Redesigning a minibinder for tubulin-specific chaperone A

The target is tubulin-specific chaperone A from Bacillariophyta: MPRQATKADPQKQLMIKVKACQRLIKEAAYYEKETKENEERLQKMKDEQKDPYDIKKFEEVLGESQMMIPESIGRRDKALDDLRDFVSVLEKDEAENNDLMTCEWMVEAKKLAPSEKKTADEGEDVAITAVDGLAEGEAF

The starting minibinder is: GPGGEDERERRRRMKLRRLKFLVQMYVHEDPENQLTEEEADLFYDAKDLDQMVELIEEFRGKFSEEFFDDLMEIAQ

Here is the predicted structure of the unmutated complex.
Amino acid sequence: MPRQATKADPQKQLMIKVKACQRLIKEAAYYEKETKENEERLQKMKDEQKDPYDIKKFEEVLGESQMMIPESIGRRDKALDDLRDFVSVLEKDEAENNDLMTCEWMVEAKKLAPSEKKTADEGEDVAITAVDGLAEGEAF
Amino acid sequence: GPGGEDERERRRRMKLRRLKFLVQMYVHEDPENQLTEEEADLFYDAKDLDQMVELIEEFRGKFSEEFFDDLMEIAQ
């Protein structure tokens, strides 16, 4: 049975969305860490001249961990967008949601998904691509 | 890459990996965790997606409805 969050229980909806974001943030970080560890292990296997078949099999393990990264980032970002949208809805009716504006889940939601466009619009969206703009192709 | 069976097996392994991570986080970080360490080990040791789905359903009562639904959505 899908659970319905009613308009009479927005604090629970907020909690659920915050918890989902927290899990997805940690999940994305986990796959980045796993991939880095796998890269290091693969390099060690090559340096120790392990059997080429074992190296090839581990390259497949590394590839699978690499694929988890963009998928987990996409899910994370979608959940953060959903949380941000939900907070915006609650803020439009602040008088009715006054107790929610100070609850622990609202505090966390605003920390995780601020309504300002800092990650996308600091006038330096190019700042991430500035690393890219330094690159004459080889930075990545 | 060969055809659909290799890709299907890869997707099933990725789903299994993701489900194991989510259960691990539930066990270690959720204050409402109802799984014992022995029960959590069953999830960590699951060898394929079918076994993982059986475990998720067997322990349904130990998850919130939302978390259970999230796990099952990933498993499909």

All structures and binding outcomes here are computed predictions, not laboratory measurements.

The binder's Phe21, in its first helix, rests against the target's Lys26, Glu27 and Tyr30. Is the predicted effect of Phe21→Leu on affinity positive, negative or nil? Negative. The mutant does worse than the starting design and cannot be placed reliably on the target. Leucine is still hydrophobic, so this patch probably needs the broad, flat ring of phenylalanine.

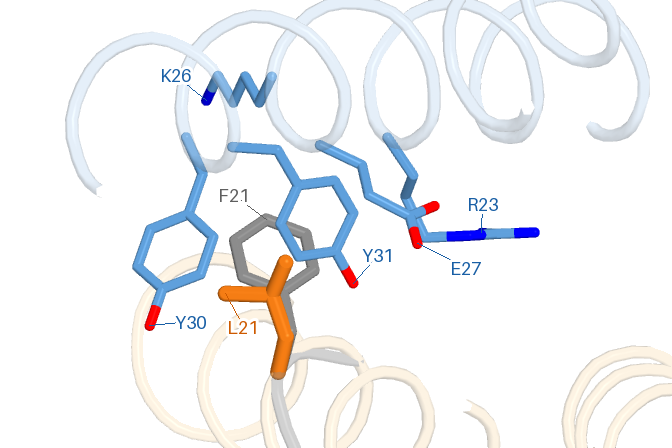
Phe21→Leu laid onto the earlier pose, with the old side chain gray, the new one orange, and target residues Arg23, Lys26, Glu27, Tyr30 and Tyr31 blue. Each close-up shows one of several predicted models, with close polar atoms joined by dashes; the text counts only contacts that most of the models share.

The binder's Arg13 forms a salt bridge with the target's Glu64, while Glu66, in the binder's fourth helix, has no lasting contact. Does predicted binding rise after Arg13→Lys + Glu66→Gln? No, it falls, and no dependable bound structure emerges. Lysine keeps the charge but lacks arginine's reach and forked hydrogen-bonding tip, which may weaken the bridge. Either replacement could be responsible, however.

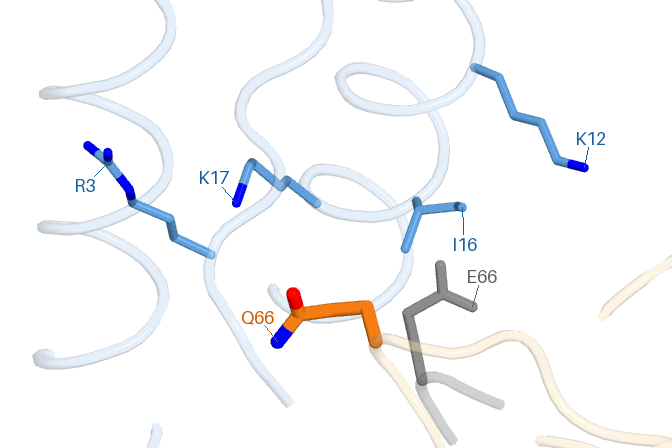
Glu66→Gln, shown with the target's Arg3, Lys12, Ile16 and Lys17.

At the end of the binder's first helix, Glu29 pairs with the target's Lys26. Does Glu29→Tyr undermine what the starting design does well? Yes, it undermines the modelled binding, and the binder's position becomes uncertain. A neutral ring cannot form a salt bridge, and losing that attraction is the likely cost.

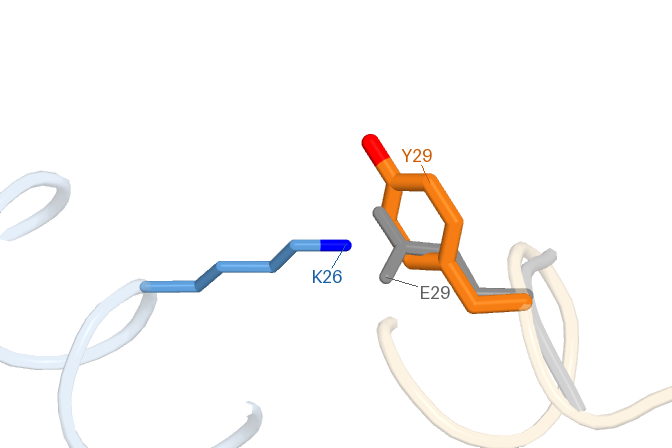
Glu29→Tyr laid onto the earlier pose, beside the target's Lys26.

The binder's Met14 lies against the target's Met68, and its Phe21 covers the target's Lys26, Glu27 and Tyr30. Is Met14→Phe + Phe21→Tyr a favourable change? No, it is predicted to be unfavourable, with no clear docking arrangement. A rigid ring may fit less well than flexible methionine at position 14, or the added hydroxyl may be awkward to bury at position 21. The two effects cannot be separated here.

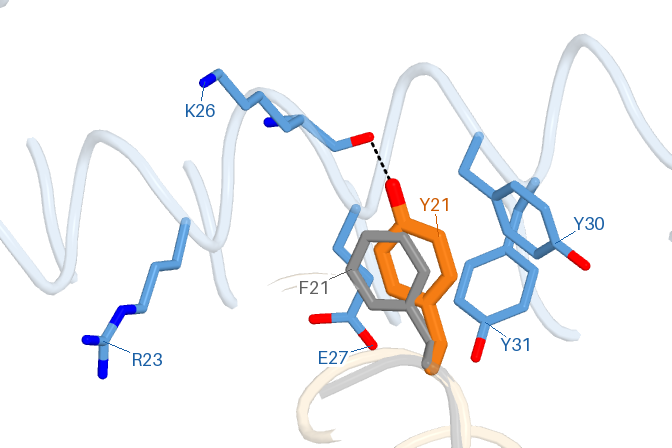
Phe21→Tyr among the target's Arg23, Lys26, Glu27, Tyr30 and Tyr31.

While the binder's Met14 touches the target's Met68, its loop residue Asp30 has no regular partner. What effect does Met14→Arg + Asp30→Trp have on predicted affinity? A negative one, and the modelled complex is too uncertain to read. Charge may be unwelcome in a methionine contact, though a bulky tryptophan in the loop could also be to blame.

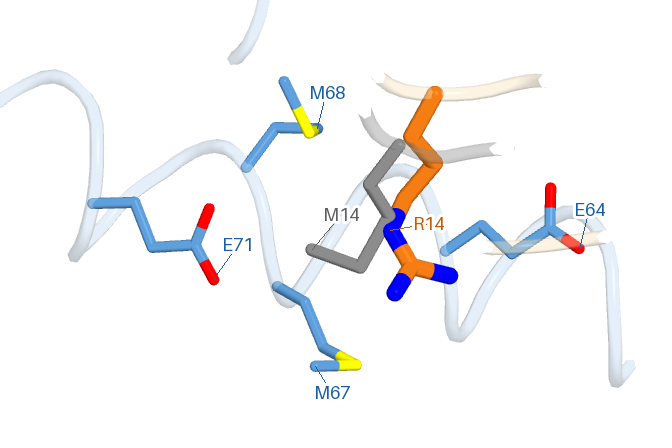
Met14→Arg with the target's Glu64, Met67, Met68 and Glu71.

The binder's Glu66 has no steady hold on the target in the starting design. Does computed binding rise after Glu66→Lys alone? No, it falls, and the mutant has no well-defined placement. No lost contact explains this, but the target's Arg3, Lys12 and Lys17 are in the neighbourhood and may repel another positive charge.

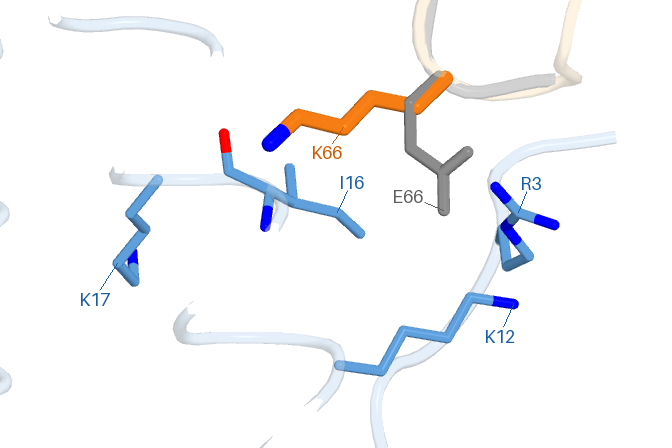
Glu66→Lys laid onto the earlier pose, with the target's Arg3, Lys12, Ile16 and Lys17.

The binder's Arg18 bridges to the target's Glu27, but also presses against the target's like-charged Arg75. Does Arg18→Asp undermine the interface? Yes, predicted binding weakens, and no trustworthy complex results. Aspartate might suit Arg75, but it is short and would be expected to repel Glu27.

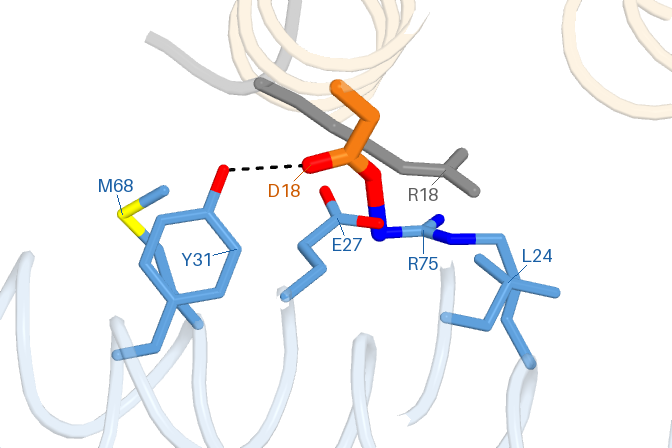
Arg18→Asp with the target's Leu24, Glu27, Tyr31, Met68 and Arg75.

At that same site between the target's Glu27 and Arg75, is Arg18→Lys favourable for binding? No, the prediction is unfavourable, again without a reliable placement. Since keeping the charge and reversing it both fall short, the site probably depends on arginine's length and its flat guanidinium group.

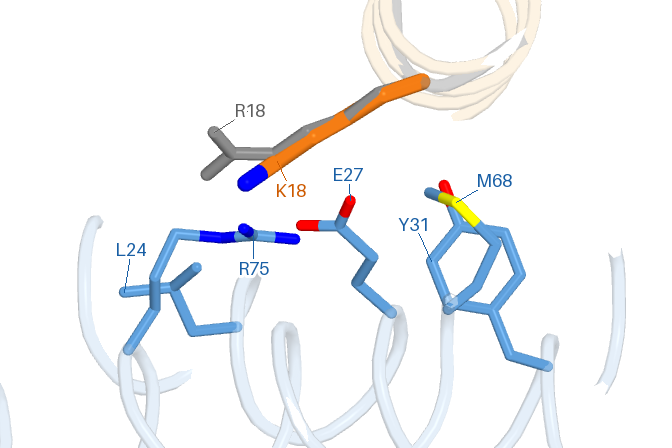
Arg18→Lys laid onto the earlier pose, with the target's Leu24, Glu27, Tyr31, Met68 and Arg75.

Back at the binder's Glu29, the partner of the target's Lys26, is the expected effect of Glu29→Trp positive, negative or nil? Negative, and where the mutant sits is unclear. Aromatic rings can attract lysine, but the tyrosine and tryptophan results together suggest that a ring is a poor substitute for this carboxylate.

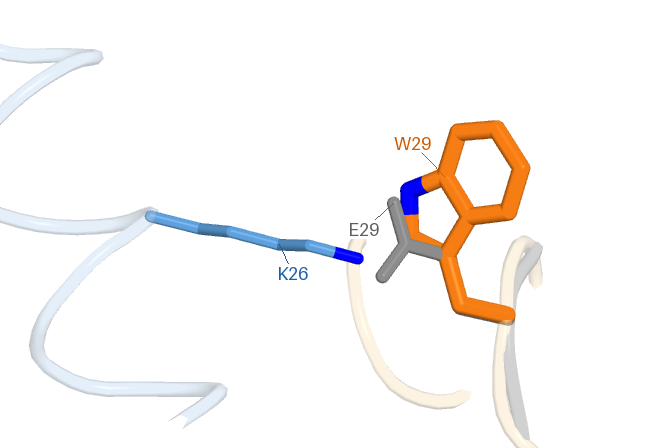
Glu29→Trp laid onto the earlier pose, beside the target's Lys26.

Next door in the binder's first helix, His28 makes no consistent contact with the target. Does predicted binding rise after His28→Lys? Yes, it rises greatly, and this mutant becomes the best design so far. Lys28 has no steady partner either, but a salt bridge appears between the binder's Arg11 and the target's Glu71. Lysine may stabilise the helix, since positive charge suits a helix's C-terminal end, although local contacts do not explain the gain.

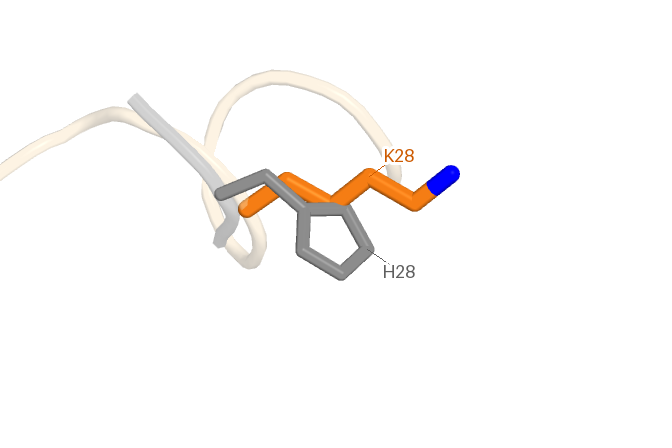
His28→Lys, with no target residue near enough to draw.

With Lys28 carried forward, the binder's Arg13 both leans on and forms a salt bridge with the target's Glu64. Does Arg13→Asn undermine the best design so far? Yes, computed binding is weaker. Asn13 only grazes Glu64, presumably because a short, neutral amide supplies neither the reach nor the charge.

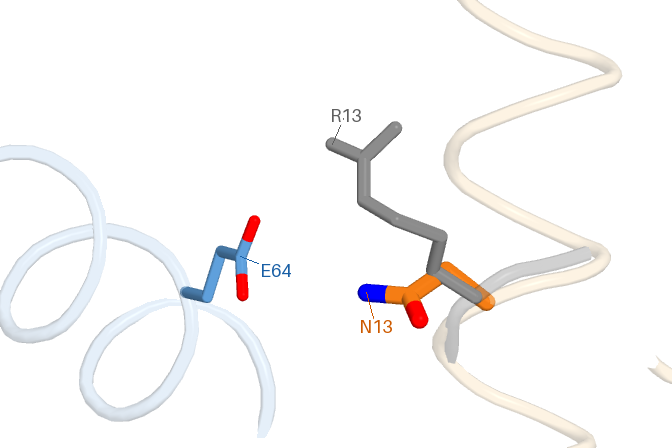
Arg13→Asn beside the target's Glu64.

The binder's Phe21 still lies across the target's Lys26, Glu27 and Tyr30. Is Phe21→Gln a favourable change? No, it is predicted to be strongly unfavourable. Gln21 keeps only the Tyr30 contact, the binder shifts, and its Arg11 loses the bridge to the target's Glu71. Together with the leucine result, this suggests that the ring anchors the helix by covering the tyrosine and the hydrocarbon stems of the charged residues.

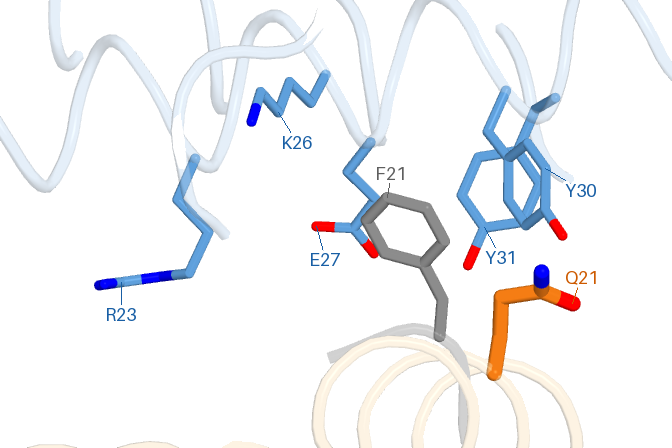
Phe21→Gln among the target's Arg23, Lys26, Glu27, Tyr30 and Tyr31.

The binder's Arg17 pairs with the target's Glu34 and touches its Met68, while the binder's Met25 rests on the target's Arg23 and Lys26. What effect does Arg17→Glu + Met25→Leu have on modelled affinity? A large negative one. Leu25 keeps methionine's contacts, but Glu17 loses the bridge and merely brushes the target's Tyr31 and Met68. Reversing a charge that faces an acidic patch is the likelier cause, though neither replacement is tested alone.

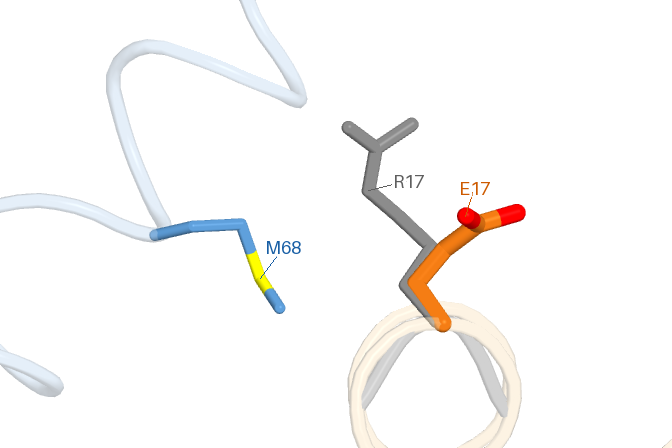
Arg17→Glu near the target's Met68, with the old binder laid onto the new pose.

The binder's Gln24 has no stable contact, whereas its neighbour Met25 meets the target's Arg23 and Lys26. Does predicted binding rise after Gln24→Val + Met25→Gln? Yes, it rises, and both replacements join Lys28 in the best design so far. Val24 finds no steady partner and Gln25 only skims Lys26, but the binder's Glu66 gains a salt bridge with Arg23. Removing methionine may free that arginine to pair, although the credit cannot be assigned to either replacement.

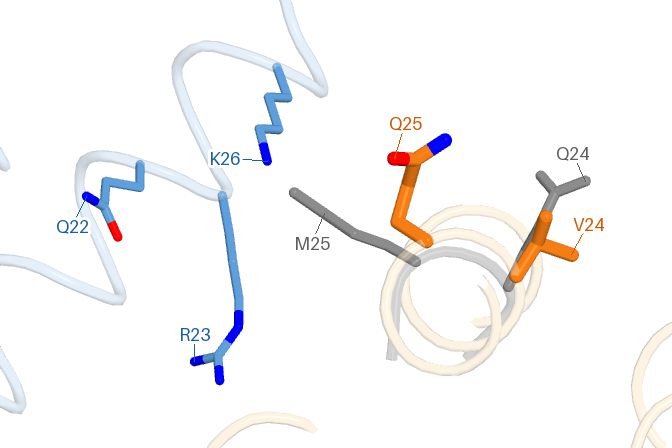
Gln24→Val + Met25→Gln with the target's Gln22, Arg23 and Lys26.

In this design, the binder's Arg11 pairs with the target's Glu71, and its Arg17 bridges to the target's Glu34 and Glu64 while lying against Tyr31 and Met68. Does Arg11→Glu + Arg17→Asn undermine that arrangement? Yes, predicted binding drops sharply, and no convincing complex remains. The likely reason is that an acidic face of the target loses positive partners and meets a new negative charge instead. Each replacement's share is unknown.

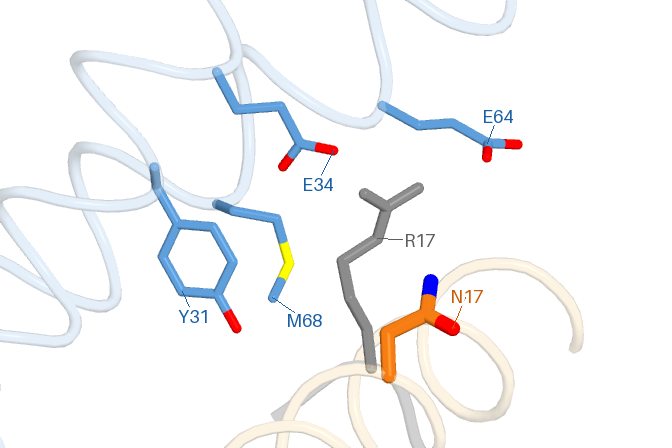
Arg17→Asn with the target's Tyr31, Glu34, Glu64 and Met68.

The binder's Glu66 now touches the target's Ile16 and Lys19 and bridges to its Arg23. Is Glu66→Asp favourable for binding? No, it is computed to be unfavourable. Asp66 keeps only the Ile16 contact, and a new contact between the binder's Val24 and the target's Phe140 does not make up the difference. Aspartate has the same charge but is one carbon shorter, so reach probably matters here.

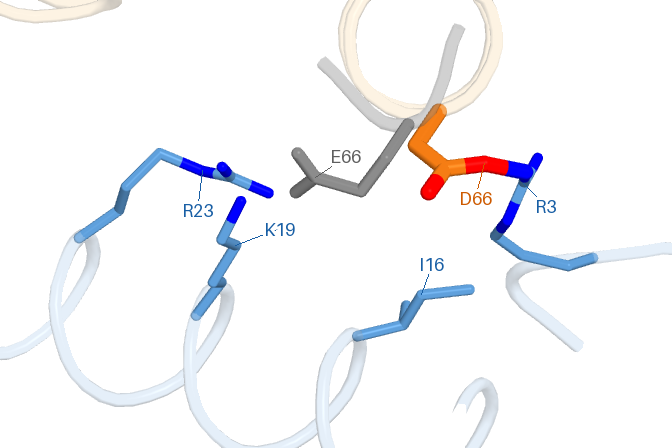
Glu66→Asp with the target's Arg3, Ile16, Lys19 and Arg23.

Tyr44, in the binder's second helix, makes no persistent contact with the target. Is the predicted effect of Tyr44→Lys positive, negative or nil? Positive, and the replacement is kept. Lys44 has no steady contact either, but the binder settles differently. Its Arg18 gains packing and a salt bridge with the target's Glu71, plus a hydrogen bond to the backbone of the target's Met68, and stops packing against the target's Glu27 and Arg75. The binder's Arg17 gives up its bridge to the target's Glu64. Better surroundings for Arg18 may account for the gain, but the contacts do not show how position 44 brings that about.

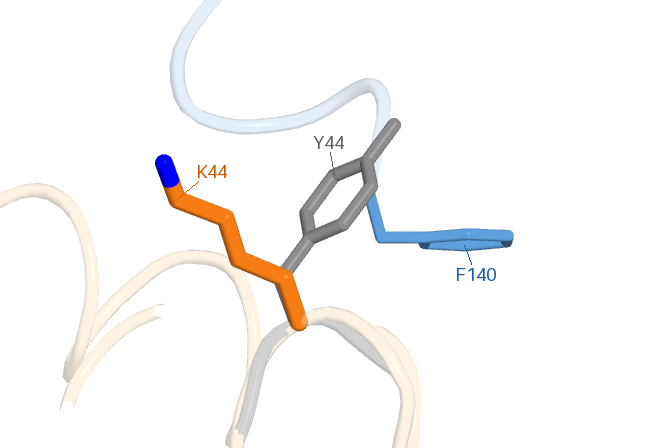
Tyr44→Lys and the target's Phe140, with the old binder laid onto the new pose.

The best design overall carries Gln24→Val + Met25→Gln + His28→Lys + Tyr44→Lys. It has a confidently modelled interface and is predicted to bind far better than the start. Its sequence is: GPGGEDERERRRRMKLRRLKFLVVQYVKEDPENQLTEEEADLFKDAKDLDQMVELIEEFRGKFSEEFFDDLMEIAQ

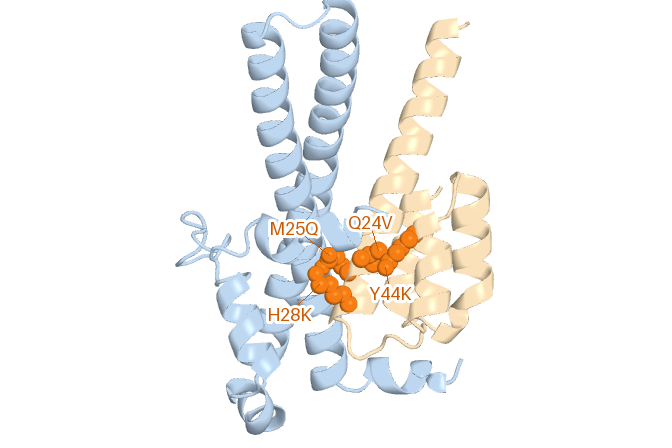
The final complex, with the target pale blue, the binder pale orange, and side chains that differ from the start as orange spheres.

Against this target, the predictions favour a helix that offers arginines to the acidic surface. In the final design, the binder's Arg13 pairs with the target's Glu64, Arg17 with Glu34, and Arg18 with Glu27 and Glu71. Alongside them, the favoured nonpolar residues are a flexible Met14 against the target's Met67 and Met68, and a flat Phe21 across the target's Lys26, Glu27 and Tyr30.

Where the target turns basic, the predictions favour acids. The binder's Glu29 pairs with the target's Lys26, and its loop residues Asp30 and Glu32 pair with the target's Arg23 and Lys12, respectively. Glutamate is also preferred at binder position 66, which ends up against the target's Ile16.

The changes to avoid are shortening the interface arginines or reversing their charge, giving up the Phe21 ring, putting aromatics at position 29, and shortening Glu66 or making it positive. The predicted gains come from leaving those residues intact and changing others, with lysines at binder positions 28 and 44, and valine at 24 together with glutamine at 25.